User: A histidine set among methionines marks one face of the copper chaperone PCu(A)C from Alphaproteobacteria, the target for this minibinder.

Target: MRLIKEISFATALTLASLYSIATSQAQEIHTGSLTIDHPWSRQSPMAANVAAGFMKITNAGTEDDTLVKATASISGNVQLHDMKMENDVMKMFEVEGGIVIPAGQTVELKPRSLHIMFMDVTAQPKEGETFTGTLVFEKAGVVTVDFEVMGPMAGMN

Starting binder: QDLKEEKKKMDYIRDFIMEQLFNRIKDVREEYDEENGKLRIFAIIEQNGRDKRLVVEGKGGEWTISYSNLEEKNFTDFDDAVKYIVKILNQ

Computed backbone of the complex, before any changes:
């Protein structure tokens, strides 16, 4: 009698765990006062050795936070970049000190603006694939994310 | 109509060039050549301690790429043009 009950509990637990994992990977990521919306990348040319990462980060808290570092499974060298137009010259540069997420605000990482740069990529992910990364915030700590790889023209207006 | 599609492709090339060459880019400019009806990307790229000029032009589904002293190349297939740009930039 006790063996049958223990088997039933184990089966129910396994089913619930599988369901939770599937649903959480497709959605927003919540950590402390931060919400990270839809981390994504776009398919780069296969011979390229860089890729870019994008997302929205909303800070519903009362204090600023800062994205100071990121990692990704596809890259051993990840930087935080911005891109701006100055006097008809496009400039891309590494963001010193990280990306500040002001209290009560949303910061968007997007093409031709703030973004994550994956350097030294040797195997480019393809449209429809995902890859795992981490975001390191000064206050919220380490957050694991999955980047959805979109088509090459994603984020073009 | 075709201009909108060509502009998206030129924007992809510009974004790719900026991302690929981040630490080797010295100048990237875009222009529309009204006289010839061409979209143009002009870039100055550091390679092996020297500045090299890249020009990418698009008009009517044709792509022209000039890089440094290499012979100018013309493409009618966008993917082939991108592959060529990747090839010359990775030398």

How do the two meet?

Advisor: The binder's first helix and the following loop lie across the target's strands and loops, reaching that histidine, His81. All structures and binding effects here come from computation, not measurement. Each step makes substitutions in the parent sequence, the best binder so far.

User: Does K8R with E30R strengthen or weaken the predicted complex?

Advisor: It does neither. Arg8 in the binder's first helix rests against target Met153, which lysine only grazed, while strand position 30 loses a faint touch on target Met90. Both seem peripheral.

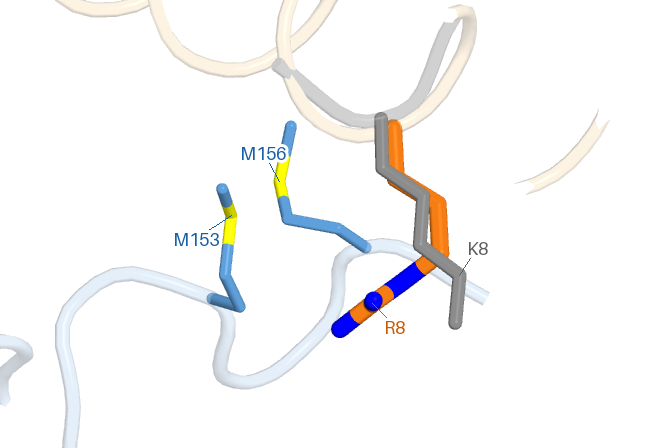
K8R beside target Met153 and Met156, with the old side chain gray, the new one orange and target residues blue. Here and below, any dashes link polar atoms that lie close in one sampled model; the description keeps to bonds found in a majority of the models.

User: Does E19L with V28A make this a weaker binder?

Advisor: No, a stronger one is predicted, and it becomes the parent sequence. Helix position 19 trades a salt bridge with target Arg42 for packing on target Ala52, Met92 and His115, still touching Met117. Binder Ala28 keeps its strand's backbone hydrogen bond to target Met90 and now packs against it too. Covering nonpolar surface may help, but the substitutions' shares are unknown.

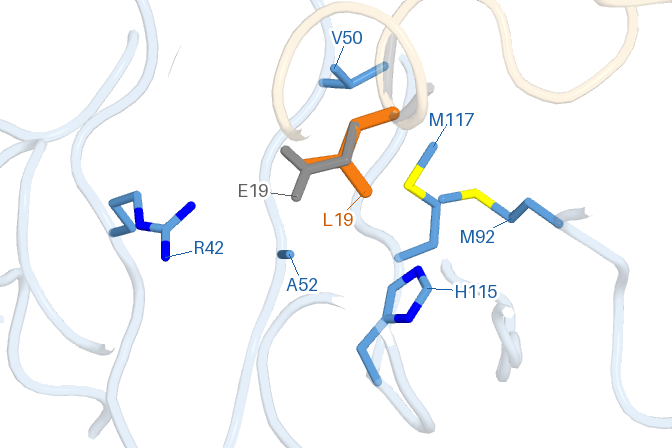
E19L among target Arg42, Ala52, Met92, His115 and Met117.

User: Is binding enhanced by D11E?

Advisor: No, predicted binding is essentially unaltered. Either acid at this helix position leans on target Met156, so the extra length finds nothing new.

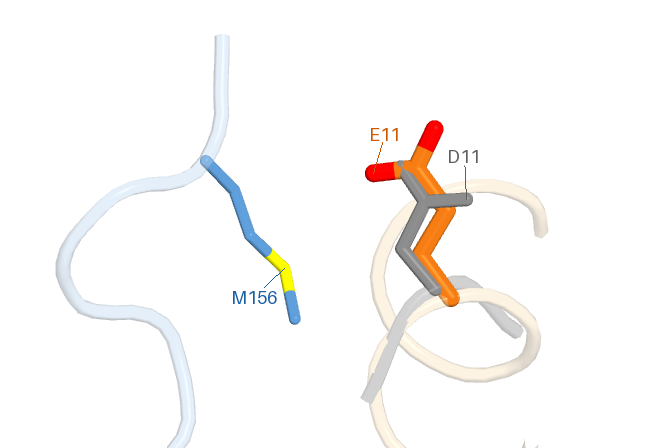
D11E next to target Met156.

User: Does Q20Y with A28L strengthen or weaken the complex?

Advisor: It weakens it in the model. At the helix's end, binder Tyr20 keeps glutamine's contact with target Val50 but loses its hydrogen bonds to Asn49. Binder Leu28 loses the backbone bond to target Met90. Either loss could matter.

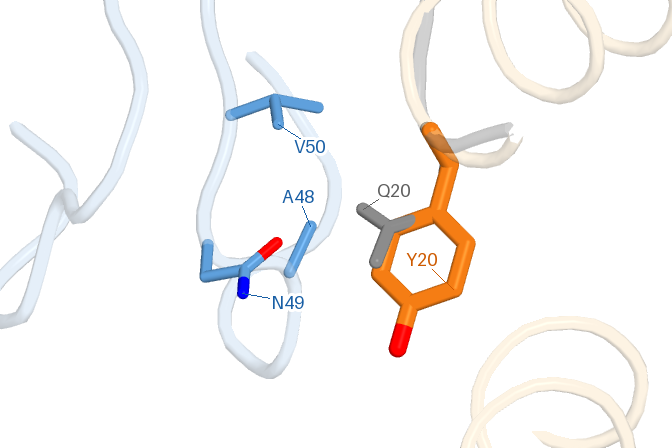
Q20Y near target Ala48, Asn49 and Val50.

User: Does R14E make the binder weaker?

Advisor: No, computed binding is about unchanged. Binder Glu14 replaces a like-charge encounter with target Arg112 with a salt bridge. However, it leaves target Met90, and binder Tyr12 loses several contacts, perhaps offsetting the benefit.

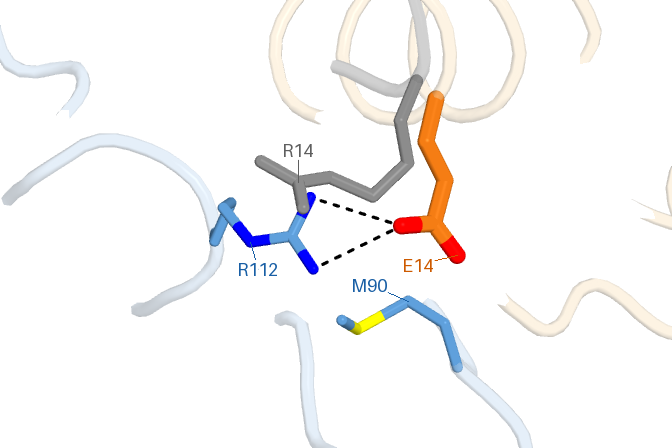
R14E with target Met90 and Arg112.

User: Is binding enhanced when E62D accompanies R14E?

Advisor: No, the prediction hardly moves. The bridge to target Arg112 forms again, and binder position 62, on the fourth strand, makes no lasting target contact with either acid.

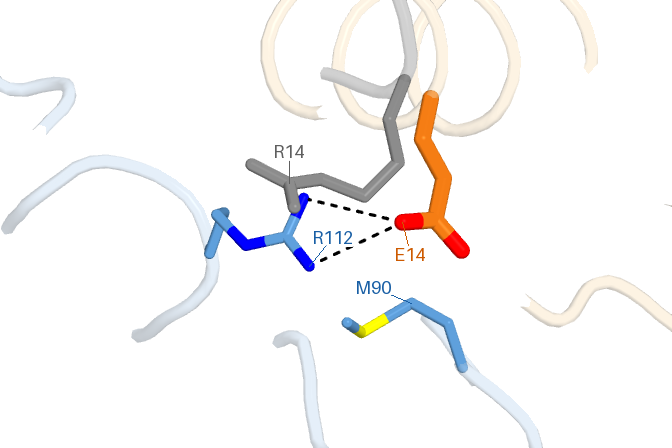
R14E facing target Arg112 and Met90.

User: Does R14E with D15E strengthen or weaken the complex?

Advisor: Neither is predicted. Binder Glu14 and Asp11 both pair with target Arg112, while Glu15 keeps aspartate's bridge to target Arg42 and reaches Pro111 and Arg112. Water competes for exposed charges, which may explain why more bridges bring no gain.

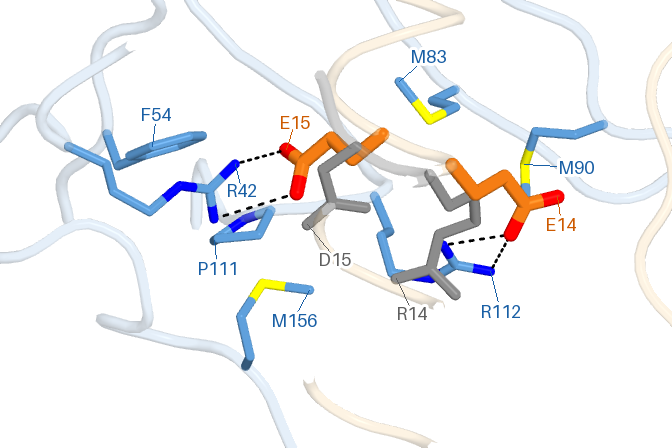
D15E and R14E near target Arg42, Met90, Pro111 and Arg112.

User: Does K9E with R14A make it a weaker binder?

Advisor: No, modelled binding holds level. Helix position 9 only brushes target Met153 with either charge. Binder Ala14 largely withdraws from target Met90 and Arg112, and binder Asp11 and Asp15 pair with that arginine. The binder's own Arg14 looks dispensable.

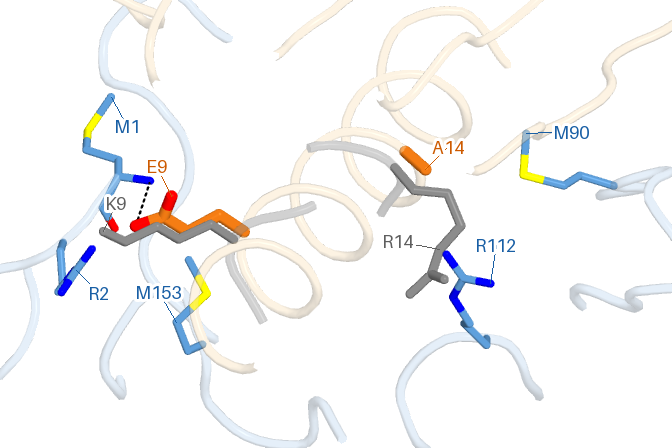
R14A and K9E with target Met90, Arg112 and Met153.

User: Is binding enhanced by Q20F with R29N?

Advisor: No, it is predicted to diminish. Binder Phe20 packs on target Ala48 and Val50 but cannot hydrogen-bond to Asn49. The shorter Asn29 on the binder's strand gives up packing on target Asp88 and Val89. Both aromatic variants at position 20 fare worse, though each carries another substitution.

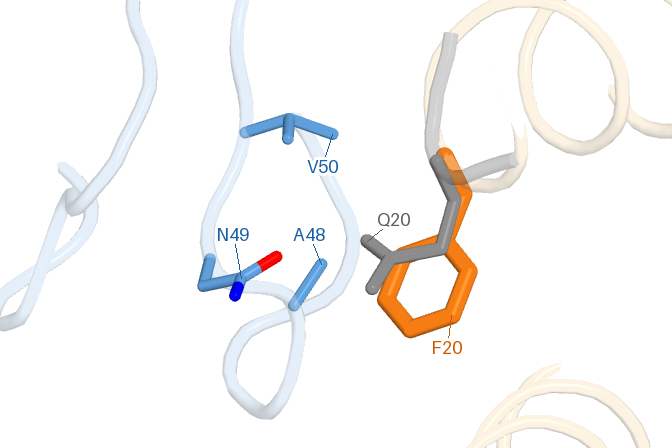
Q20F against target Ala48, Asn49 and Val50.

User: Does D15E with F22H strengthen or weaken the complex?

Advisor: It weakens the predicted complex. In the binder's loop, His22 keeps target His81 but exchanges Met92 for Met117 and Met119. Binder Glu15 bridges target Arg42 and Arg112. Since D15E is tolerated alongside R14E, the likelier cause is a smaller, more polar ring among methionines.

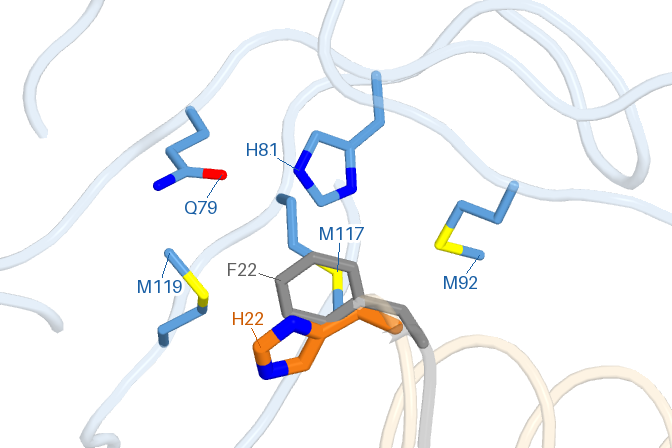
F22H among target His81, Met92, Met117 and Met119.

User: Does D11F with L19Y make the binder weaker?

Advisor: No, expected binding stays about the same. Binder Phe11 lies on target Met156 as aspartate did. Tyr19 keeps leucine's contacts and adds target Met83, so there appears to be room for a ring, without clear reward.

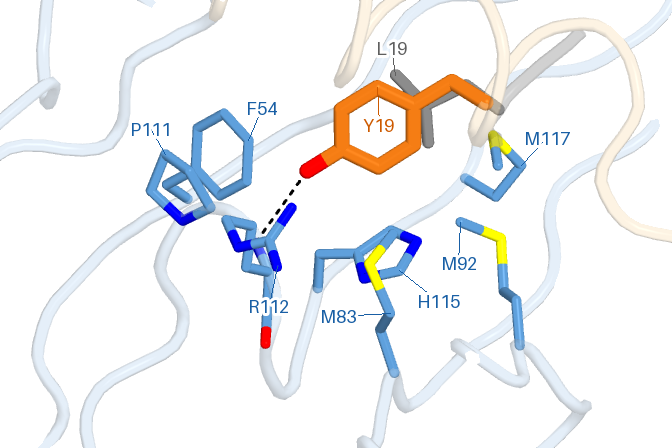
L19Y with target Met83, Met92, His115 and Met117.

User: Is binding enhanced by Q20M with A28L?

Advisor: Yes, enhanced in the prediction, and this is the new parent sequence. Binder Met20 gives up the hydrogen bonds to target Asn49 and packs on Ala48 and Val50. Leu28 again loses the backbone bond to target Met90, while binder Asn90 gains one to Ala47. This differs from the weaker Q20Y variant only at position 20, so methionine outperforms tyrosine there, perhaps because a flexible chain fits the small nonpolar residues better.

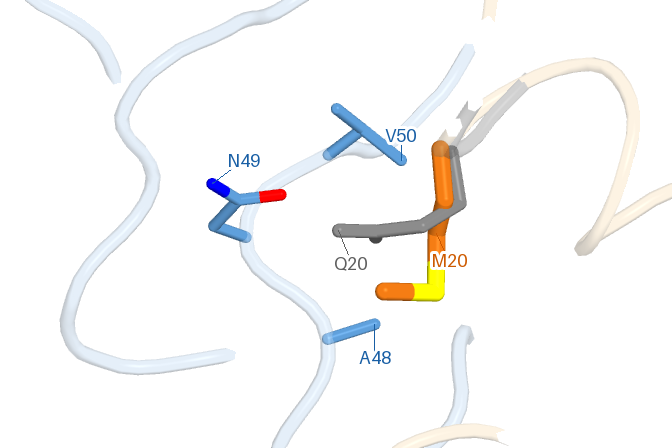
Q20M beside target Ala48, Asn49 and Val50.

User: Does M20D with L28M strengthen or weaken the complex?

Advisor: It weakens it greatly, as modelled. Binder Asp20 scarcely reaches target Ala48 and Val50, while position 28 stays marginal with either side chain. Replacing nonpolar packing with a short, charged group is the probable cause.

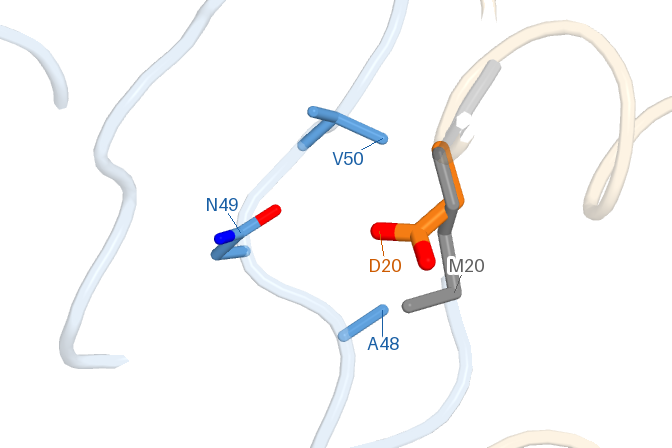
M20D opposite target Ala48, Asn49 and Val50.

User: Does L19E with D27Y make this a weaker binder?

Advisor: No, predicted binding is roughly unchanged. Binder Glu19 recovers the bridge to target Arg42 but leaves Val50, Ala52 and Met92. On the binder's strand, Tyr27 packs on target Val89, and Leu28 gains the backbone bond to Met90. These may compensate, or leucine at 19 may matter less than it seemed.

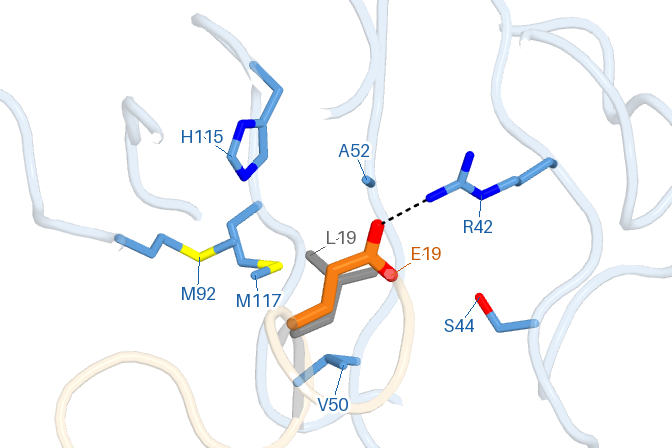
L19E near target Arg42, Val50, Ala52, Met92 and Met117.

User: Is binding enhanced by K9N with D11Y?

Advisor: No, computed binding is diminished. Binder Asn9 still skims target Met153 and Tyr11 still meets Met156, so their contacts don't explain it. Elsewhere, binder Tyr12 loses target Arg42, and binder Met18 loses Lys91 and Met92.

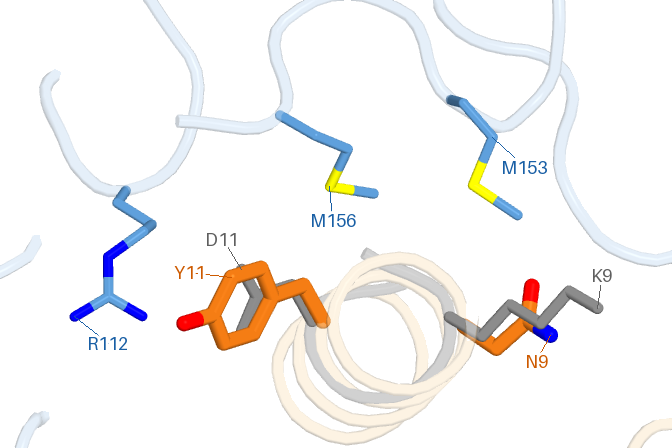
D11Y and K9N with target Arg112, Met153 and Met156.

User: Does F22W strengthen or weaken the complex?

Advisor: It strengthens the predicted complex and is carried forward as the parent sequence. Binder Trp22 keeps phenylalanine's contacts with target His81, Met92 and Phe93 and adds Met117 and Met119. Histidine also reaches those two, so the advantage probably lies in a broad ring covering the whole patch at once.

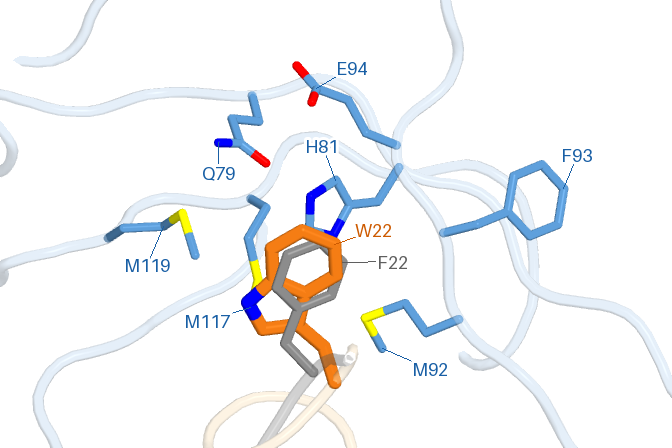
F22W among target His81, Met92, Phe93, Met117 and Met119.

User: Does K83D with N90K make the binder weaker?

Advisor: No, binding is predicted to stay level. In the binder's second helix, position 83 has no stable target contact either way, and Lys90 keeps asparagine's hydrogen bond to the backbone of target Ala47.

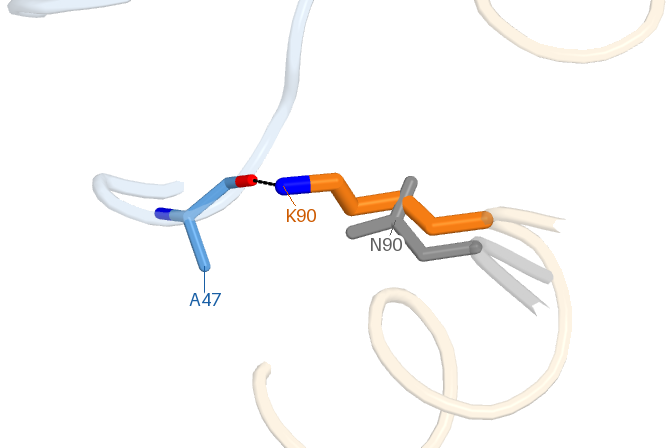
N90K beside target Ala47.

User: Is binding enhanced by Y12M with R14K?

Advisor: No, it is predicted to fall sharply. Binder Met12 keeps target Pro152 and Met156, but loses tyrosine's packing on Arg42, Pro45 and Met153 and its hydrogen bond to the Gln43 backbone. Binder Lys14 remains a like charge near target Arg112. Since position 14 tolerates glutamate and alanine, losing the tyrosine is probably responsible.

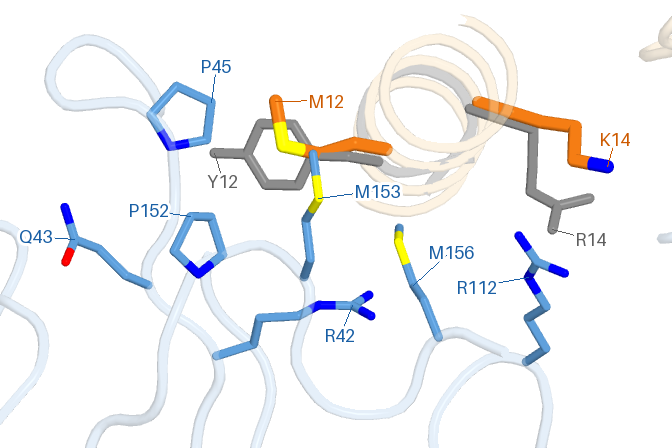
Y12M and R14K with target Arg42, Gln43, Pro45, Arg112, Pro152, Met153 and Met156.

User: Which design is best overall?

Advisor: The one carrying E19L, Q20M, F22W and V28L relative to the start. It is predicted to bind far better, with a confidently modelled interface.

Final binder: QDLKEEKKKMDYIRDFIMLMLWNRIKDLREEYDEENGKLRIFAIIEQNGRDKRLVVEGKGGEWTISYSNLEEKNFTDFDDAVKYIVKILNQ

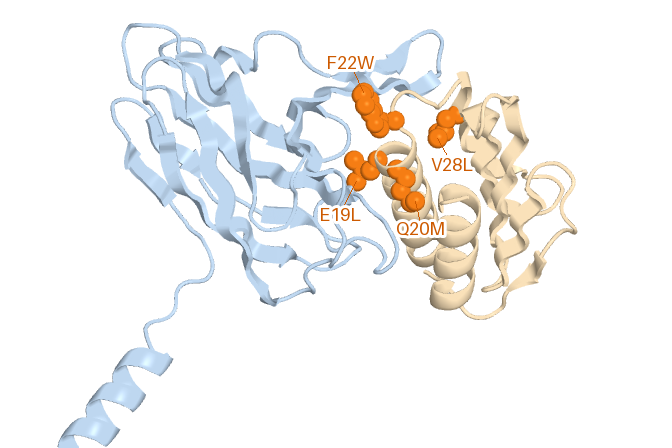
The final complex, with the target pale blue, the binder pale orange and side chains that differ from the start as orange spheres.

User: What does this target want from a binder?

Advisor: The predictions favor nonpolar side chains fitted to its methionine-rich face. Binder position 22 does best with tryptophan over target His81 and the neighboring methionines, and position 20 with flexible methionine on target Ala48 and Val50. Tyrosine at 12 appears to anchor the helix between target Pro45 and Pro152. Leucine suits 19, though tyrosine and glutamate pass in paired substitutions.

Binder Met18 packs on target Met83, Met90 and Met92, and binder Phe16, Val82 and Val86 meet target Pro45, but these go unvaried. An acid at 15 pairs with target Arg42, while extra salt bridges to Arg112 bring no predicted gain.

With the caveat that each comes paired with another substitution, the predictions disfavor aspartate or an aromatic ring at binder position 20, histidine at 22, and giving up the tyrosine at 12.